A minibinder against a DUF4258 domain-containing protein

The surface covered by the binder, on the DUF4258 domain-containing protein of Thiocapsa imhoffii, consisted of an exposed strand edge, a neighbouring hydrophobic patch and loops bearing acidic residues. The 86-residue minibinder lay across it with its first helix and second strand.

Target sequence: MRDCKIRPPFSLSCRRGADSLSRASEASGSGLAMDFILTDHANKRCLKRRIQVDWIRQALQHPARIESDAEDDSLVHVLYPVPERVFRILRVIYNETVDPVSIVTAYFDDEVTDL

Starting binder sequence: QYYNLKVRFKYSGNGFAYVRIVRKLLKQSSKDVGVNSNFRMYLEEKDGEEGFYIAIKSKKVVDAFKKEFNKYKEKRPDYKFELEEQ

The two are predicted to dock like this:
């Protein structure tokens, strides 16, 4: 898998692998990281699970809840109710120790009941 | 018992960047006081402004976070975010 499939109206860019030109367009005013990486491996998993990259982007931009991973201090969990899936809770897990952050996996977590 | 803080900012699609900053400050604060304190953050949008509610179980971490937040804000006055205690 190679490209982010959906061209979003949102500002957060999706990049494939370590290859990205969106960093070159730079974020001069803020000094904040504006991108995330969806590796080919993670992208394959999302396609298999029918998870659109746009939903991952929405989750990062509008997280309903943010949690630390219980086992790995480098990982962050974001929970987002996806309107297109009748507000099922999408759990996106990313590595926050790299820049841009790297999406490790995403899945619908139907065990979440307190959101 | 949870201690609640709110970090307010003008949200314009950059919420992700502010999450990274706030998490960095929280992790440093926990390290500063030697307390392994897990926390949860929740996004809230109200009247064109947005913020994160942060639930923390340690008063020591809260106090350290206020100090770390103020230090960061002095270093980056271009960032328009404010800390509120709930």
């Amino acid at each position: 898998m190679r490209d982010c499939k959906i061209r979003p109206p949102f500002s957060l860019s999706c990049r494939r692998g370590a290859d990205s030109l969106s960093r070159a367009s730079e974020a001069s005013g803020s000094g904040l990281a504006m991108d995330f990486i969806l590796t080919d491996h993670a992208n394959k998993r999302c396609l298999k699970r029918r998870i659109q990259v746009d939903w991952i982007r929405q989750a990062l931009q509008h997280p309903a809840r943010i949690e630390s991973d219980a086992e790995d201090d480098s990982l962050v969990h974001v929970l987002y109710p996806v309107p297109e899936r009748v507000f099922r809770i999408l759990r996106v897990i990313y590595n926050e120790t790299v820049d841009p952050v790297s999406i490790v996996t995403a899945y619908f977590d139907d065990e979440v009941t307190d959101l | 018992q949870y201690y609640n803080l709110k970090v307010r900012f003008k949200y314009s699609g950059n919420g992700f960047a502010y999450v990274r900053i706030v998490r960095k400050l929280l992790k440093q604060s926990s390290k500063d006081v030697g307390v392994n304190s897990n926390f949860r953050m929740y996004l809230e949008e109200k009247d064109g402004e947005e913020g994160f509610y942060i639930a923390i179980k340690s008063k020591k971490v809260v106090d350290a976070f206020k100090k770390e937040f103020n230090k960061y804000k002095e270093k980056r006055p271009d960032y328009k975010f404010e800390l509120e205690e709930q």

Every structure described here, and every gain, loss or lack of change in binding, was computed rather than measured. Each variant was made from the best design so far, called the template, and compared with it. All swaps were in the binder.

(1) Given V19→I, the model expected essentially unaltered binding. In the first helix, V19 rested against target I66; isoleucine kept that contact and also reached target P63. The added methylene apparently found room but offered no clear benefit, and the starting design remained the template.

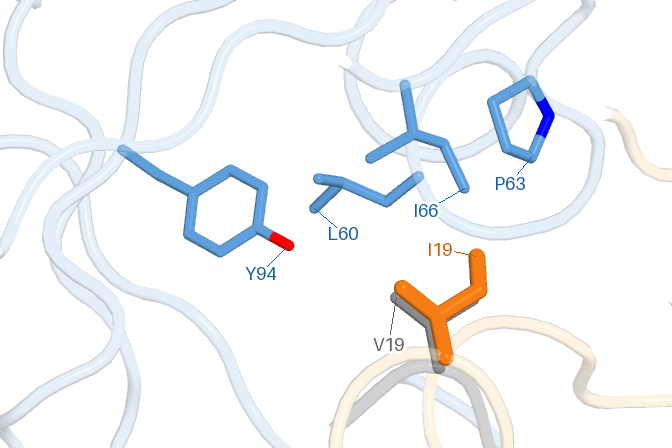
V19→I near target L60, P63, I66 and Y94, with the old side chain gray, the new one orange and target residues blue. In every panel, a dashed line is a polar contact in that particular model; some don't hold up in repeat predictions, and the text doesn't count them.

(2) As a result of Y42→D, predicted affinity increased greatly. On the second strand, tyrosine had simply lain against target R65, whereas aspartate also formed a salt bridge with it, a likely source of the gain. Elsewhere, binder G15 and F16 gained backbone hydrogen bonds with target Q61 and L60, and binder N14 met target F10. Binder R20 lost its salt bridge to target D99, and R23 its contacts with target S68 and V76. This variant became the template.

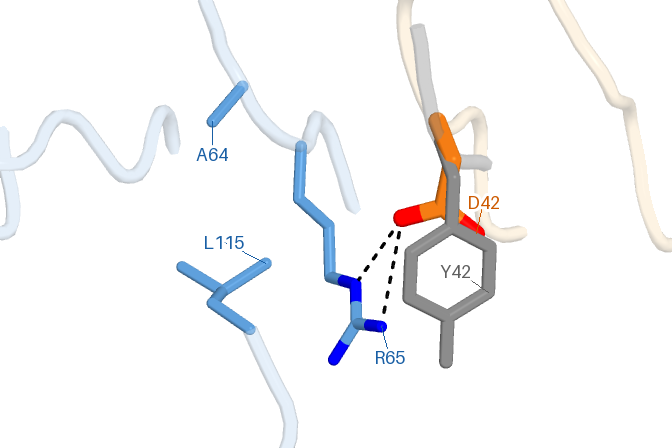
Y42→D beside target A64, R65 and L115.

(3) Given L43→V and D47→G, the variant was expected to surpass the template in binding. Valine retained leucine's contact with target P63 and backbone hydrogen bond with target A64, and now also nestled against A64. Loop position 47 had no lasting target contact in either form. As the binder shifted, its R40 bridged to target D114, while its N14, R20 and F52 left target F10, V101 and I66, respectively. Valine's preference for strands may have helped, but neither swap was tested alone. Both were carried forward.

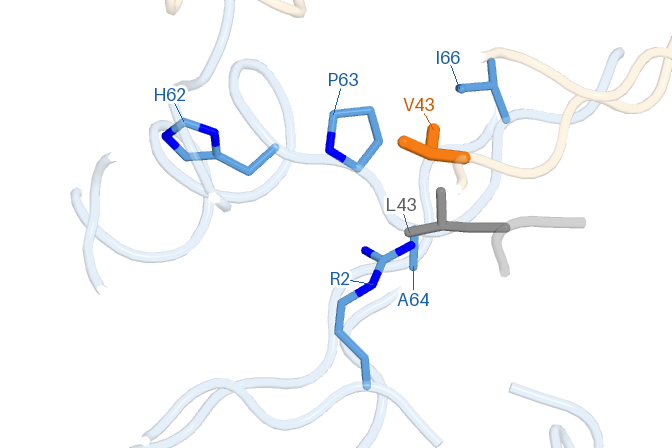
L43→V among target R2, H62, P63, A64 and I66.

(4) The predicted affinity conferred by R40→F and E45→T trailed far behind that of the template. On the second strand, R40 had lain against target R65, despite their like charges, and paired with target D114. Phenylalanine only grazed target R65, I66 and E67, and neither residue at position 45 held a steady contact. The binder moved, and its F39 lost its backbone hydrogen bonding to target S68. Disturbed strand pairing was a plausible cause, though it could not be assigned to either swap. Both were discarded.

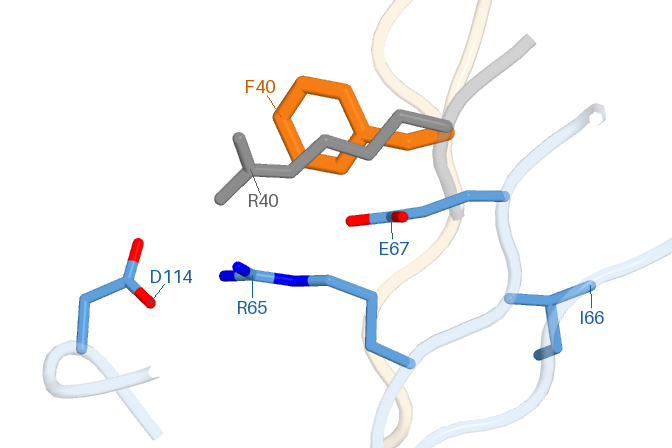
R40→F near target R65, I66, E67 and D114.

(5) With R20→M, modelled binding came out about equal to the template's. This first-helix arginine by now only brushed target L21 and D99, and methionine was similarly marginal against target M34. A shift brought binder F16 against target L12. Neither side chain at position 20 seemed to contribute much, and arginine stayed.

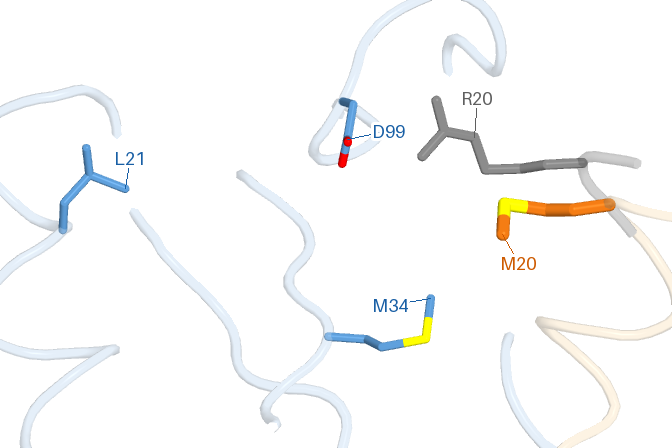
R20→M with target L21, M34 and D99.

(6) R40→T in the binder was expected to leave affinity roughly intact. In a shifted pose, threonine still touched target R65 but gave up the salt bridge to target D114. It also removed a positive charge from beside R65, so lost attraction and relieved repulsion may have cancelled. The template was unchanged.

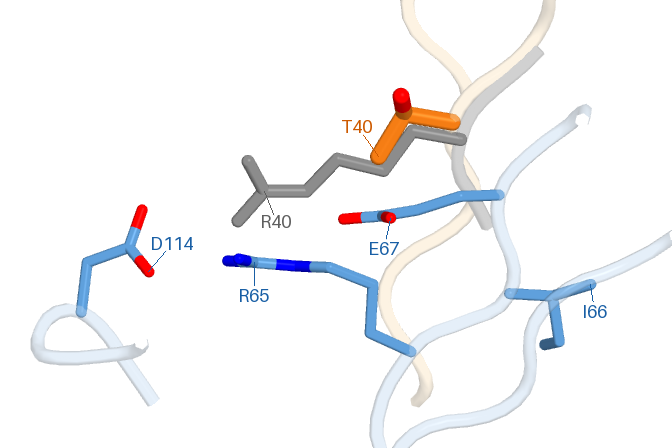
R40→T beside target R65, I66, E67 and D114.

(7) Given K27→E and V43→T, the model expected greatly diminished binding. From the first helix, K27 had formed a salt bridge with target E96 and a hydrogen bond to the backbone of target D73. Glutamate lost both and placed a negative charge near E96. Threonine at 43 preserved the strand pairing but traded packing against target P63 for hydrogen bonds to the backbone of P63 and A64. The binder shifted, parting its R40 from target D114. Charge reversal was the likelier culprit, although it was not isolated. Neither swap was kept.

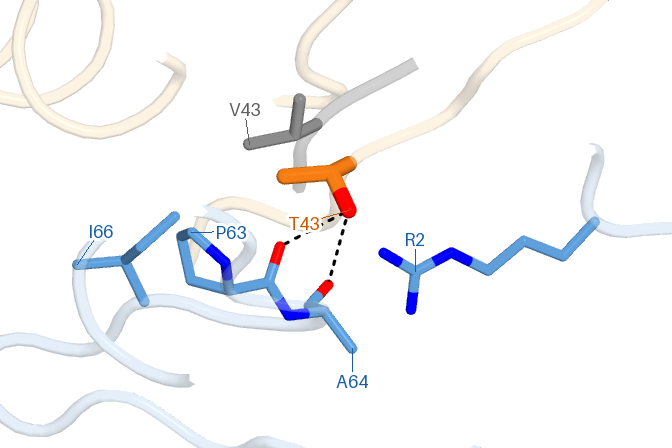
V43→T near target R2, P63, A64 and I66.

(8) As a result of G13→Q and R23→Y, computed affinity decreased. In the first helix, R23 had hydrogen-bonded to target S68, leaned on V76 and formed a salt bridge with E96. The binder now adopted a different pose, with tyrosine against target I66 and E96 and hydrogen-bonded to the latter. Loop position 13 had no stable contact before or after. A neutral ring may have been a poor substitute for arginine, but losing the glycine could also have mattered. The template stood.

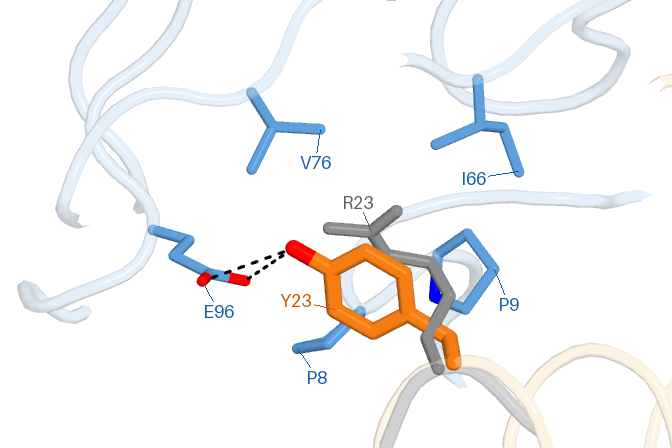
R23→Y with target P8, P9, I66, V76 and E96, the old binder overlaid on the new pose.

(9) Given V19→I, now on the updated template, the variant was expected to fall short in binding. Isoleucine again added target P63 to valine's contact with I66, but this time the binder shifted. These contacts did not explain why a formerly neutral swap became unfavorable; possibly the intervening swaps had left less room near P63. Valine was retained.

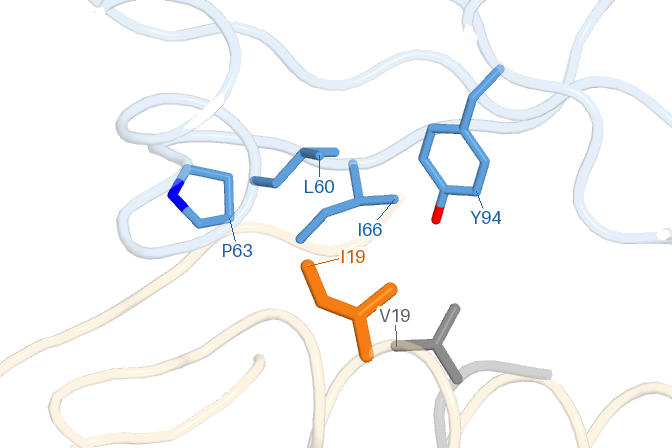
V19→I among target L60, P63, I66 and Y94.

(10) The modelled affinity conferred by G13→L trailed that of the template. Neither residue engaged the target steadily, so direct contacts offered no explanation, although the pose moved. Glycine permits backbone angles that are costly for other residues, and the loop leading into the first helix may have relied on this freedom. The swap was dropped.

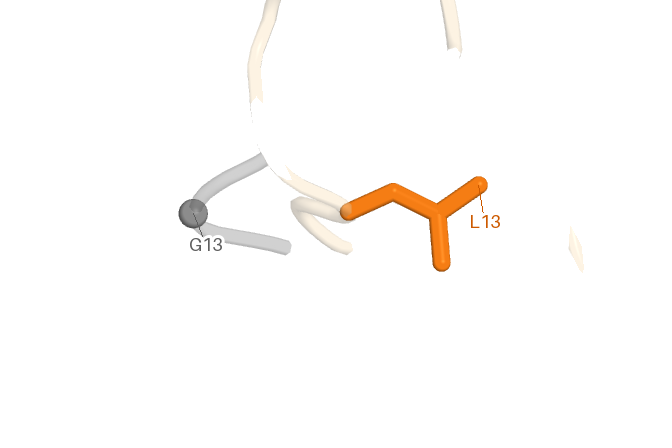
G13→L, with the old binder overlaid on the new pose and no target residue near enough to draw.

(11) With R23→A, predicted binding came out far weaker than for the template. Alanine kept none of arginine's contacts with target S68, V76 and E96. The binder resettled, its R20 pairing with target D99 and its K24 with E96, while its G15 and R40 lost their bonds to target Q61 and D114. The new charge pairs apparently could not replace a side chain that combined reach, hydrogen bonding and positive charge. R23 stayed.

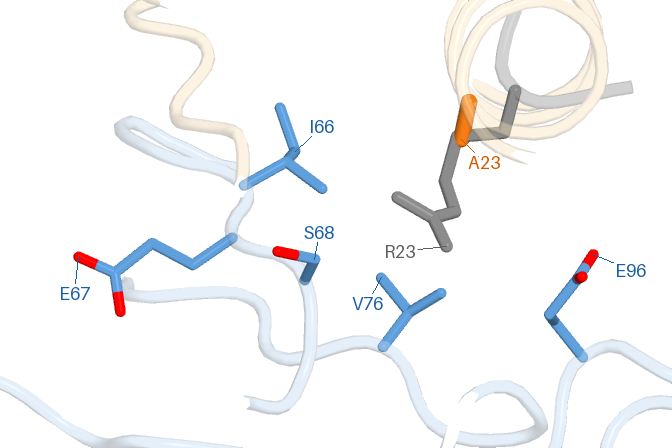
R23→A near target I66, E67, S68, V76 and E96.

(12) A17→T in the binder was expected to leave affinity much as it was. Although A17 had touched target L32 in the starting design, it had no persistent contact in the template, and threonine made none as the pose shifted. This first-helix position seemed peripheral, and the swap was not adopted.

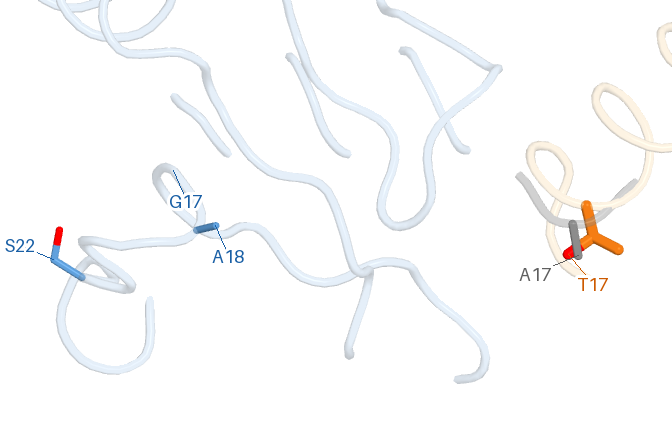
A17→T with target G17, A18 and S22.

(13) Given K66→F, the model expected improved binding. This position lay in the binder's second helix, where neither lysine nor phenylalanine made lasting contact with the target. The pose adjusted, however, and binder loop residue Y11 came to rest against target H62 and hydrogen-bonded to it. The benefit was therefore probably indirect, perhaps arising from altered packing within the binder. This variant became the template.

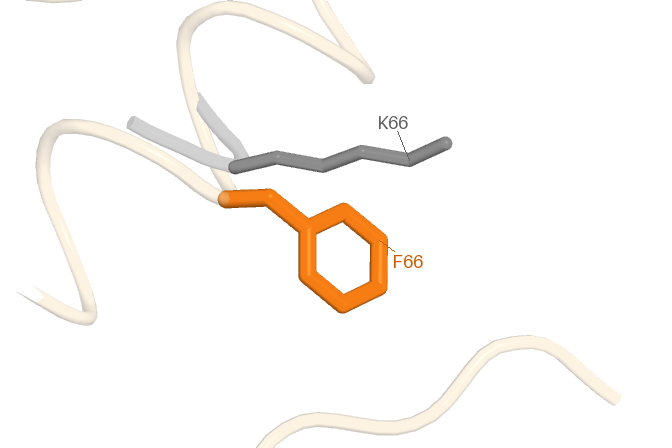
K66→F, with no target residue close enough to be shown.

(14) As a result of N14→K and N38→I, predicted affinity decreased. Both positions lay in loops. N14 had only skimmed target Q61, whereas lysine lay against target L32; isoleucine kept N38's contact with target S68 and added A70. The binder shifted, and its R40 gained a salt bridge with target E67, but its Y11, G15 and F16 lost their hydrogen bonds to target H62, Q61 and L60. Those losses may have outweighed the new contacts, whichever swap caused them. Neither was retained.

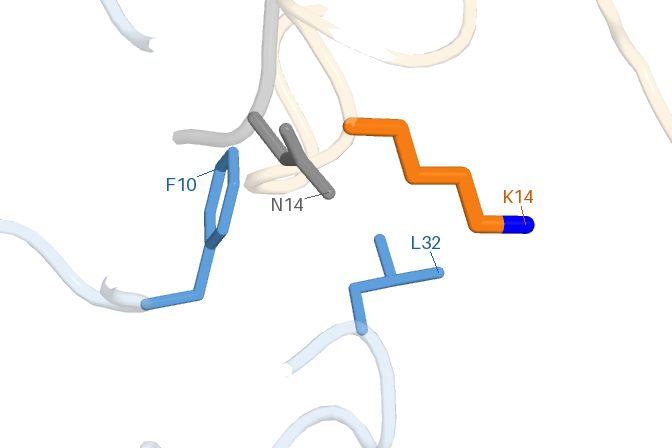
N14→K near target F10 and L32, with the old binder overlaid on the new pose.

(15) Given R40→T, this time alongside F66, the variant was expected to roughly equal the template in binding. Arginine had touched target R65 and E67 and bridged to D114; after a shift, threonine touched only R65. The repeated result suggested that arginine's attractions were offset by the like charge beside it. The template was kept.

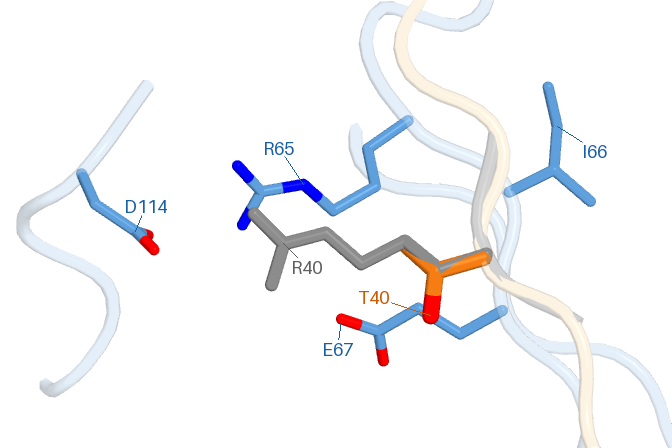
R40→T among target R65, I66, E67 and D114.

(16) The computed affinity conferred by Y11→D and N38→I fell far below that of the template. Y11 had lain against target R2 and H62, hydrogen-bonding to the latter, and N38 had touched target S68. Neither replacement held a steady contact. In the shifted complex, binder G15 and F16 lost their backbone bonds to target Q61 and L60, and binder K27 its salt bridge with target D73. Aspartate probably lacked the ring's reach and surface, but N38→I, shared with variant 14, could also have contributed. Both swaps were rejected.

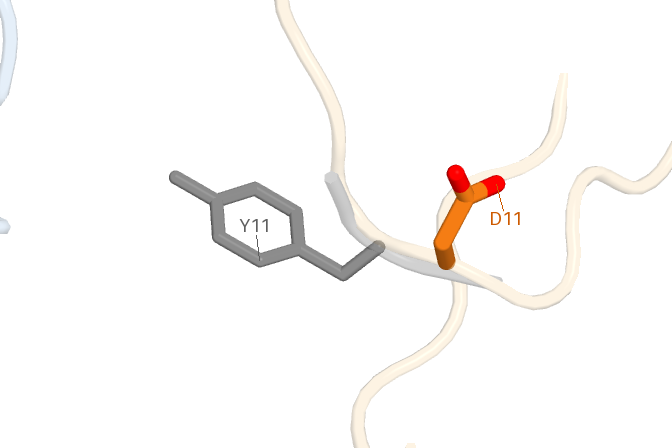
Y11→D, with the old binder overlaid on the new pose and no target residue within drawing range.

The best design overall was variant 13, which carried Y42→D, L43→V, D47→G and K66→F. It was predicted to bind far better than the starting design, and its interface was modelled with confidence.

Final binder sequence: QYYNLKVRFKYSGNGFAYVRIVRKLLKQSSKDVGVNSNFRMDVEEKGGEEGFYIAIKSKKVVDAFFKEFNKYKEKRPDYKFELEEQ

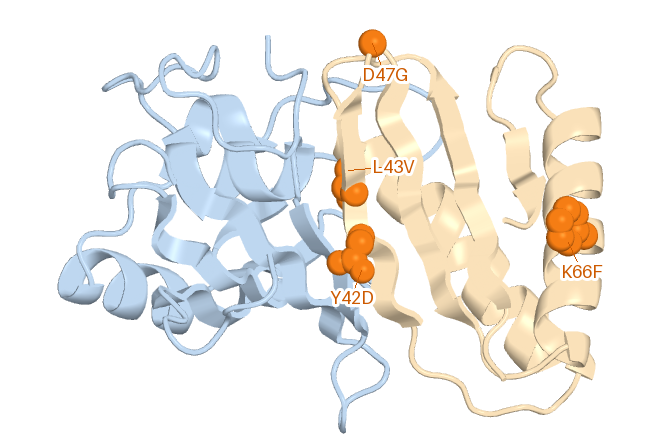
The whole final complex, with the target pale blue, the binder pale orange and side chains differing from the start as orange spheres.

The predictions favored a binder that paired a strand with the target's exposed edge, the backbones of binder F39, M41 and V43 bonding to target S68, I66 and A64. On that strand, the clearest gain came from aspartate at 42, facing target R65. A compact hydrophobic valine suited position 43, though it arrived together with G47, and position 40 accepted either arginine or threonine.

In the first helix, the predictions favored long, positive side chains at 23 and probably 27, facing target E96 and D73. Valine at 19 sufficed against target I66, and aromatic F16, never varied, covered target M34, L60, Y94 and V101. Binder positions 17 and 20 tolerated the swaps tried. Outside that helix, the preferred design had glycine at 13, tyrosine at 11 against target H62, and phenylalanine at 66, which appeared to act indirectly.

The predictions argued against truncating binder R23, enlarging V19 or putting bulk at G13. Less certainly, because these swaps came in pairs, they disfavored acidic residues at 11 or 27, phenylalanine at 40, isoleucine at 38, and new side-chain contacts gained at the expense of backbone hydrogen bonds to the target.